Changing a nanobody's loops against an Hpt domain-containing protein

A site built from helices poses an awkward chemical problem. Greasy, polar and charged side chains stand close together on a fairly stiff backbone, and a binder has to fit among them while paying for any water it strips from polar groups. Here the helices belonged to an Hpt domain-containing protein from Oxalobacteraceae, and the binder was a 115-residue nanobody. Every structure and binding outcome below was predicted by computer, with nothing measured.

Target sequence: MNTMIYTHCKPALLLDTVGGDREVFLELAEIFVRESTECLAHLTSAAQAGNIVQMGYQSHSLKGTVGPLGANTLTAMLFAIEEECSRKECVCDKQRLARILTELQQVNREMQHYIAHL

Starting nanobody: QVQLVESGGALVQPGGSLRLSCAASGFDLVLYPVRWYRQAPGKEREWVAGMEPITGDTSYEDSVKGRFTISRDDARNTVYLQMNSLKPEDTAVYYCNVDVDGSYWGQGTQVTVSS

Predicted complex (target, then binder):
Amino acid sequence: MNTMIYTHCKPALLLDTVGGDREVFLELAEIFVRESTECLAHLTSAAQAGNIVQMGYQSHSLKGTVGPLGANTLTAMLFAIEEECSRKECVCDKQRLARILTELQQVNREMQHYIAHL
Amino acid sequence: QVQLVESGGALVQPGGSLRLSCAASGFDLVLYPVRWYRQAPGKEREWVAGMEPITGDTSYEDSVKGRFTISRDDARNTVYLQMNSLKPEDTAVYYCNVDVDGSYWGQGTQVTVSS
Repeated sequence: MNTMIYTHCKPALLLDTVGGDREVFLELAEIFVRESTECLAHLTSAAQAGNIVQMGYQSHSLKGTVGPLGANTLTAMLFAIEEECSRKECVCDKQRLARILTELQQVNREMQHYIAHL
Repeated sequence: QVQLVESGGALVQPGGSLRLSCAASGFDLVLYPVRWYRQAPGKEREWVAGMEPITGDTSYEDSVKGRFTISRDDARNTVYLQMNSLKPEDTAVYYCNVDVDGSYWGQGTQVTVSS
């Protein structure tokens, strides 16, 4: 029985998306974890380069990647960056990126826990 | 595949300098805490220096503060340890370490400080 309380994401949403197919769920979950990590690395590079266009693109892309997992806190953080970039006022300093990394790590931890108890 | 490869170890005289490199592959180094450790003959492995992910905030063991500097080149996916004012006590095998989906270590590089 799974007694974990999921607060950073809702893995059951992804399982529902694939009709309860556990094998497909596991494949998609692995892809989402890898894709999200890559997007964050690209967002970090864009921020270091001061490239507001790429910052907006990568924030939008990462938001789309983690949205299916029900990662509402992370989605809100990324939406804020995306909106700021659309106004050409984006200041995504290293402290803000570090908080996003921390939140993504919690999402990934909860996903791994769900997978282990599936 | 996650790999870490250290290089740059050598024999140097006291007061000398060396720069160690740790080239990473299979993951983006900027997203993980990275650490240098060292192990002298007959001693346990000890932490030397660390760098926080993204921010690059550094920390050092007291005996190396002001002499050693950790740095990261994100484009080369490489972390460095600049070692100045080397002492015989710094003689050790130096390792870099990262935790990705498990704990990963390089093979180590030998630093010997002797006249």

Numbering runs sequentially along each chain, without an antibody scheme. All changes were in the nanobody, and each mutant was made from the best design so far. The starting design could not be placed on the target with confidence.

D101F vs. the starting design: advantage to the starting design in predicted binding. This put an aromatic ring in place of a carboxylate in CDR3. Neither version had a reliable binding mode, so there were no contacts to explain the result.

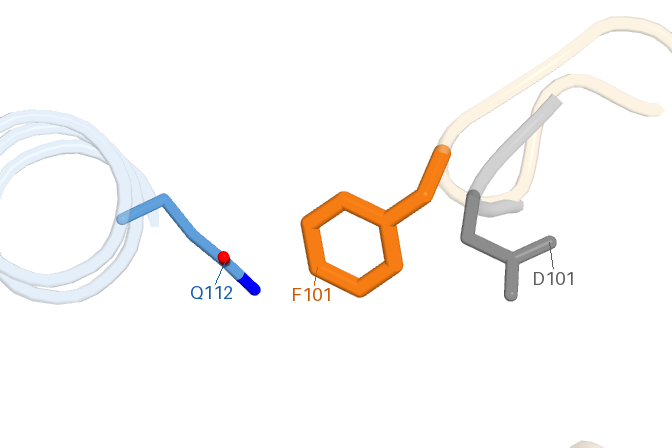
D101F near target Gln112, with the old side chain gray, the new one orange and target residues blue, as in all the close-ups. Throughout, dashed lines are the polar contacts of just the one model drawn; the description keeps to bonds found in a majority of the models.

Bottom line on L31F/I54M: poorer predicted binding. CDR1 received a bulkier ring and CDR2 a more flexible chain. Both positions stayed hydrophobic, and the placement remained too uncertain to say why the pair lost.

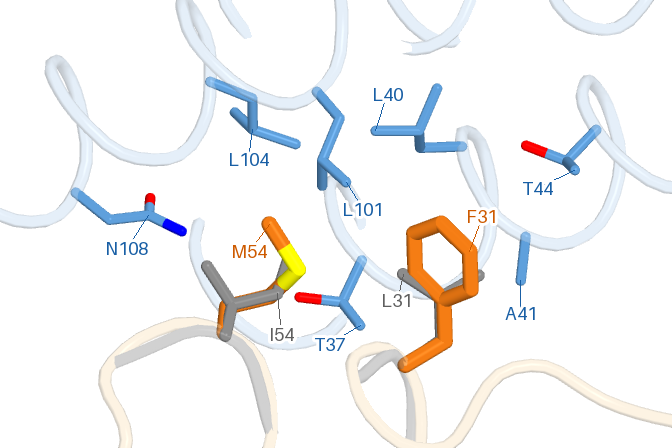
L31F/I54M with target Thr37, Leu40, Ala41 and Leu101, the old binder overlaid on the new pose.

For this binder, D28V/I54G was predicted to hinder binding. It removed a charge from CDR1 and a whole side chain from CDR2. Glycine may have loosened its loop, but without a dependable pose that was only a guess.

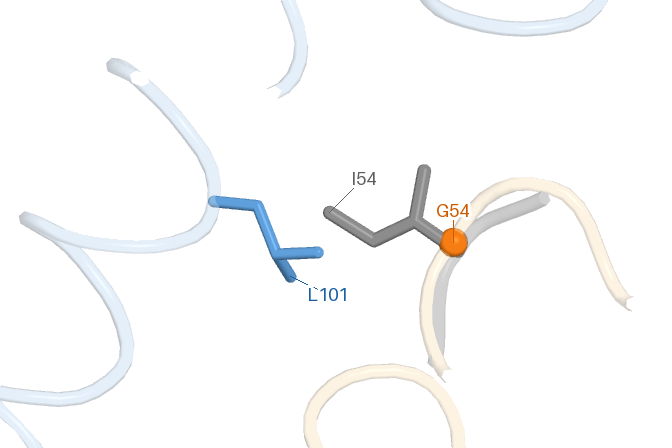
I54G with target Leu101, the old binder overlaid on the new pose.

P53Y vs. the starting design: the prediction favored the start. Tyrosine offered CDR2 a large ring and a hydroxyl at the price of proline's backbone restraint, and no convincing interface emerged.

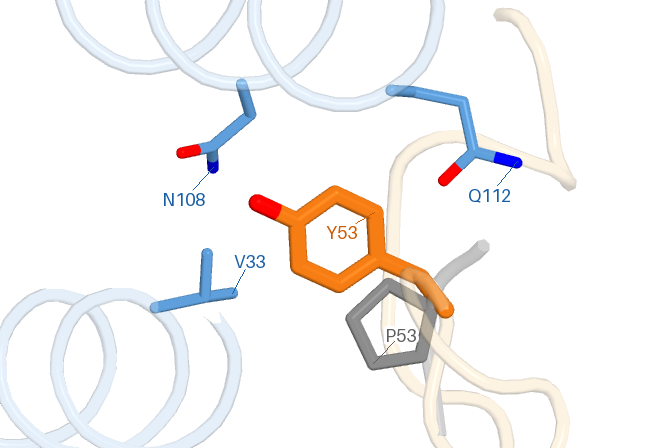
P53Y with target Val33, Asn108 and Gln112, the old binder overlaid on the new pose.

The bottom line on Y32N/T55Q was weaker computed binding. Amide side chains replaced a CDR1 aromatic and a small CDR2 alcohol. The nanobody still had no clear seat on the target, leaving the cause open.

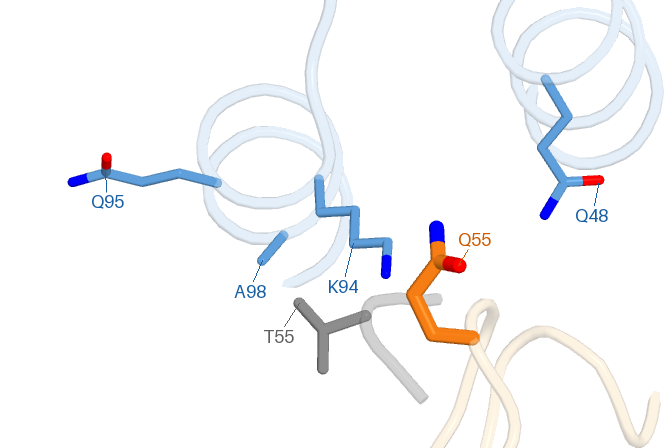
T55Q with target Gln48, Lys94, Gln95 and Ala98.

For this binder, L31V was predicted to help binding. With this CDR1 side chain one carbon shorter, the nanobody took up a credible pose, Val31 resting against target Leu40 and Ala41. A compact, branched hydrocarbon plausibly covered that nonpolar spot while letting the rest of the loop approach. This mutant became the best design so far.

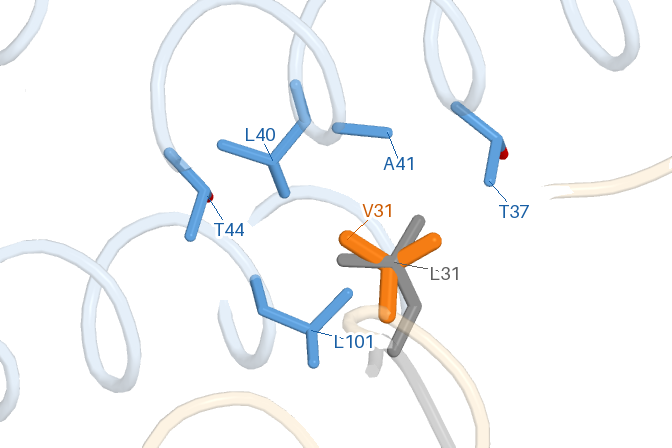
L31V with target Thr37, Leu40, Ala41, Thr44 and Leu101.

D101F vs. the best design so far, now carrying Val31: the predicted advantage stayed with the existing design. Binder Asp101 had no consistent partner, whereas the phenylalanine reached target Val33. That contact alone was perhaps too little return for a large ring, and the change was dropped.

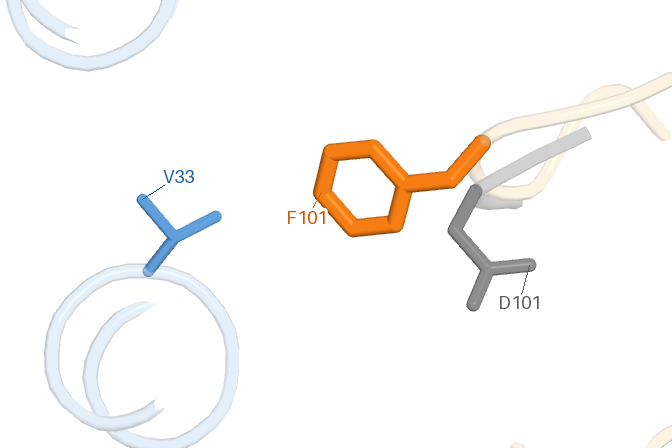
D101F with target Val33.

Bottom line on I54L/T55E: much poorer predicted binding. In CDR2, Ile54 had nestled against target Thr44, Lys94, Leu97 and Leu101, while Thr55 grazed target Lys94, Gln95 and Ala98. The mutant lost its defined pose. Leucine's different branching may have spoiled the fit, or glutamate may have been costly to desolvate despite the nearby lysine; the two effects could not be separated.

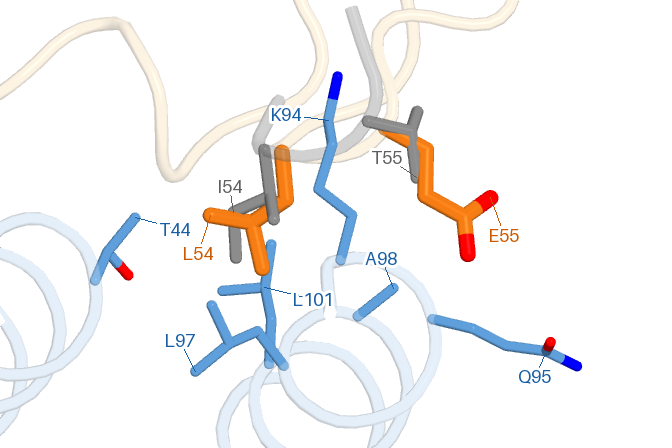
I54L/T55E with target Thr44, Lys94, Gln95, Leu97, Ala98 and Leu101.

For this binder, V31D severely hindered modelled binding. Valine had covered target Leu40 and Ala41, and with aspartate the nanobody could no longer be placed reliably. Those hydrocarbon side chains offer a carboxylate nothing to replace its water, which was the likely trouble.

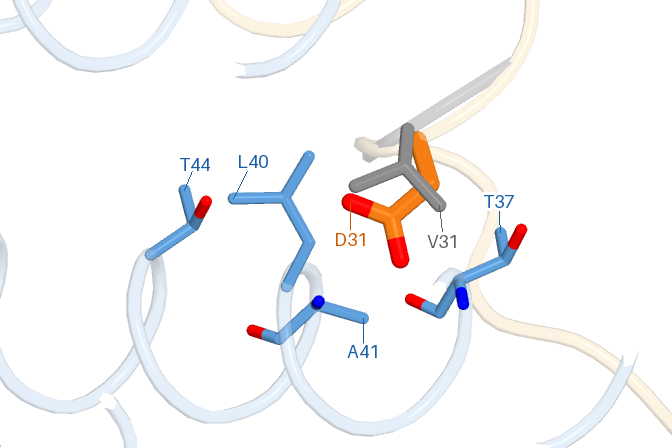
V31D with target Thr37, Leu40, Ala41 and Thr44, the mutant overlaid on the earlier pose.

D28Y/V34A vs. the best design so far: advantage to the mutant in predicted binding. In CDR1, Asp28 had contacted only target Ala41. Tyr28 lay across target Glu38, Ala41 and His42 and hydrogen-bonded to the histidine, supplying a broader surface and removing a negative charge near the glutamate. Binder position 34 made no persistent contact as valine or alanine. The tyrosine offered the more visible explanation, but an indirect effect of Ala34 on the loop was possible. Both were carried forward.

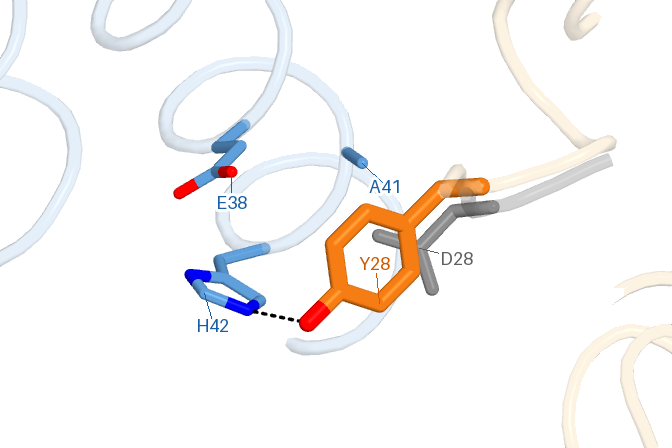
D28Y with target Glu38, Ala41 and His42.

Bottom line on P33D/D101F: improved predicted binding. Where Asp101 had lacked a regular partner, binder Phe101 now lay between two target helices, meeting Val33 and Thr37 on one and Leu101, Leu104, Gln105 and Asn108 on the other. Such a patch can suit a ring, with aliphatic groups to bury and polar side chains to lean on. Binder Val100 also gained contact with target Gln105, while binder Asp74 lost its hydrogen bond to target Gln48.

Position 33 in CDR1 had no stable target contact before or after. Since D101F had lost twice alone, the ring's value apparently depended on its surroundings, perhaps through P33D or the CDR1 changes just before it. Both new changes were kept.

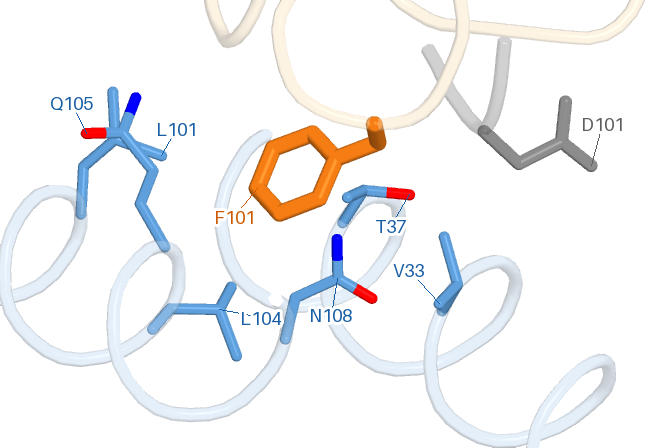
D101F with target Val33, Thr37, Leu101, Leu104, Gln105 and Asn108, the old binder overlaid on the new pose.

For this binder, V31M/I54K was predicted to hinder binding badly. Val31 had been sitting against target Thr37, Leu40 and Ala41, and Ile54 against target Lys94, Leu97 and Leu101. No trustworthy pose survived. Methionine may have been too long, and lysine brought a positive charge toward two leucines and another lysine, so either could have been responsible.

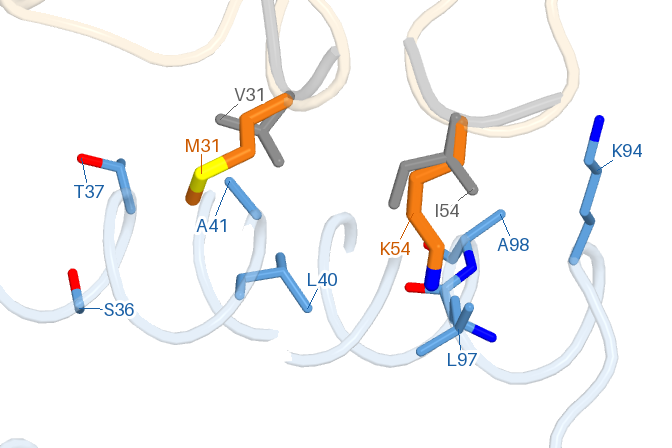
V31M/I54K with target Thr37, Leu40, Ala41, Lys94 and Leu97, the mutant overlaid on the earlier pose.

Y28H/V31W vs. the best design so far: computed binding favored the existing design. The nanobody shifted to another pose, where His28 met target Val33 instead of the tyrosine's partners, Glu38, Ala41 and His42. Trp31 left target Leu40 and Ala41 for Phe32, Val33, Leu101, Leu104, Gln105 and Asn108, with a hydrogen bond to target Thr37 and a backbone one to target Gln105. It thus took over much of the surface that binder Phe101 had used. One richly connected residue seemingly did not make up for the arrangement it displaced.

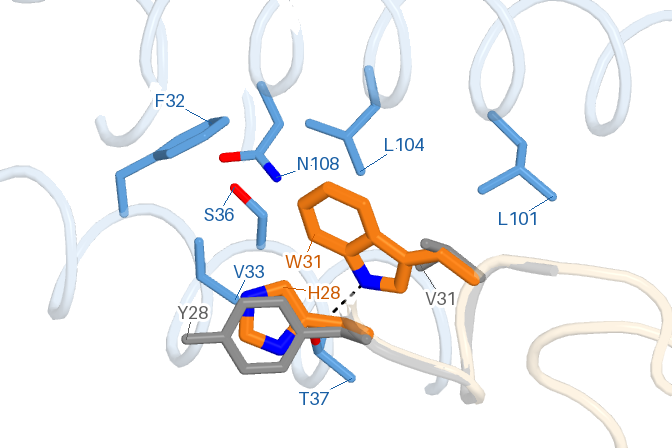
Y28H/V31W with target Phe32, Val33, Thr37, Leu101 and Leu104, the old binder overlaid on the new pose.

The bottom line on T55L/V100A was better predicted binding. Thr55 had only brushed target Lys94, Gln95 and Ala98, and Leu55 settled against them. Lysine and glutamine have hydrocarbon stems which, beside an alanine, can make a reasonable bed for leucine. In CDR3, Ala100 just skimmed target Gln105 and Asn108, giving up valine's firmer contact with Gln105. Better CDR2 packing was a plausible cause, though neither change was tested alone. Both joined the best design so far.

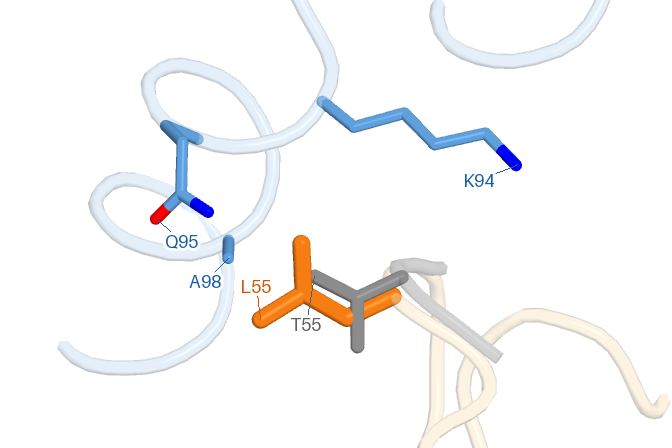
T55L with target Lys94, Gln95 and Ala98.

For this binder, Y28V/F101I greatly hindered predicted binding. Val28 kept target Ala41 but lost Glu38 and His42, and Ile101 traded the phenylalanine's whole patch for target Arg34. CDR1 contacts shifted too: binder Val30 went from target Ala41 to Thr44, and binder Tyr32 met target Thr37 and hydrogen-bonded to Glu38. Those gains apparently could not replace two aromatic surfaces.

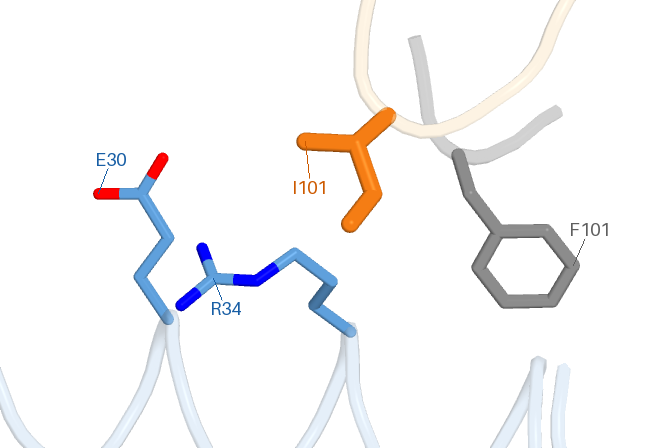
F101I with target Glu30 and Arg34, the old binder overlaid on the new pose.

P53S/F101L vs. the best design so far: a large predicted advantage to the existing design. Binder Pro53 had pressed against target Leu101, which serine hardly reached. Leucine at binder position 101 made only glancing contact with target Val33 and Gln112, where phenylalanine had bridged two helices. Hydrophobicity alone may not have sufficed there, although a more flexible CDR2 could also have contributed.

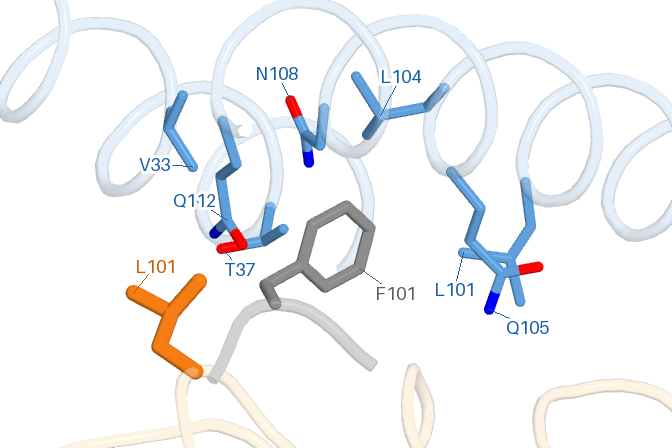
F101L with target Val33, Thr37, Leu101, Leu104, Gln105, Asn108 and Gln112.

Bottom line on I54V/F101L: far poorer modelled binding. The changes trimmed both the CDR2 side chain lying on target Lys94, Leu97 and Leu101 and the CDR3 side chain spanning the helices, and the pose became unreliable. F101L had now featured in two heavy losses, which cast suspicion on it without isolating it.

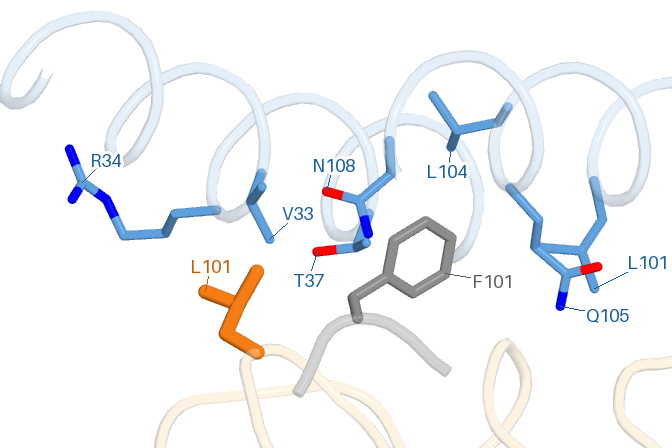
F101L with target Val33, Thr37, Leu101 and Leu104, the mutant overlaid on the earlier pose.

For this binder, Y28K/F101V was predicted to hinder binding sharply. Lys28 contacted target Ala41 and made a backbone hydrogen bond to Glu38, but lost His42, and no salt bridge appeared despite the opposite charges. Val101 held none of the phenylalanine's contacts. Binder Val30 again reached target Thr44, and binder Tyr32 again met target Thr37 and hydrogen-bonded to Glu38, suggesting a similar, inadequate adjustment to losing both rings.

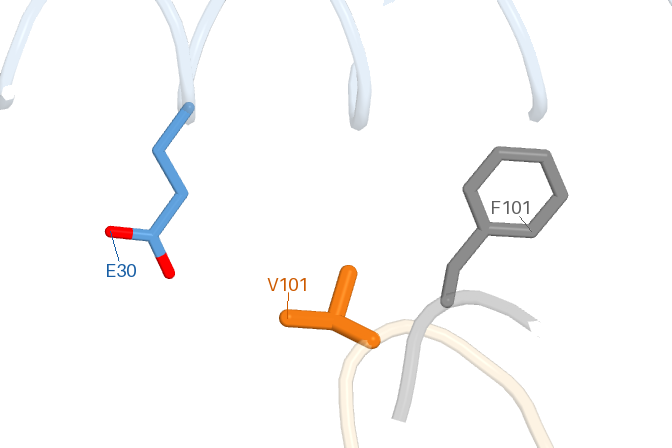
F101V with target Glu30, the old binder overlaid on the new pose.

The best design overall was the one produced by T55L/V100A, carrying D28Y/L31V/P33D/V34A/T55L/V100A/D101F relative to the start. Its predicted binding was far better than the starting nanobody's, and its interface was modelled with moderate confidence.

Final sequence: QVQLVESGGALVQPGGSLRLSCAASGFYLVVYDARWYRQAPGKEREWVAGMEPILGDTSYEDSVKGRFTISRDDARNTVYLQMNSLKPEDTAVYYCNVDAFGSYWGQGTQVTVSS

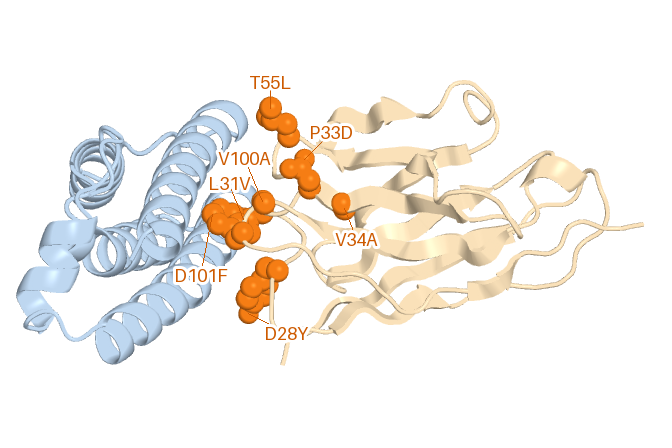
The whole final complex, with the target pale blue, the binder pale orange and side chains that differ from the start as orange spheres.

For this target, the predictions favored uncharged side chains of well-matched size on all three loops. In CDR1, that meant an aromatic Tyr28 over target Glu38, Ala41 and His42, Val30 against target Ala41, and a small hydrophobic Val31 on target Leu40 and Ala41. The tyrosine's hydrogen bond was absent from the final model, so its packing may have mattered more. In CDR2, nonpolar Pro53, Ile54 and Leu55 together covered target Lys94, Gln95, Leu97, Ala98 and Leu101. In CDR3, the preference was for a ring, Phe101, reaching from target Val33 and Thr37 to Leu101, Leu104, Gln105 and Asn108, a fit seen only with Tyr28, Asp33 and Ala34 in the binder.

The predictions argued most directly against aspartate or the longer leucine at binder position 31. From paired changes, and so less certainly, they also disfavored bulkier residues there, replacing Pro53 or Ile54, putting a charge at position 55, and exchanging Tyr28 or Phe101 for smaller or nonaromatic side chains.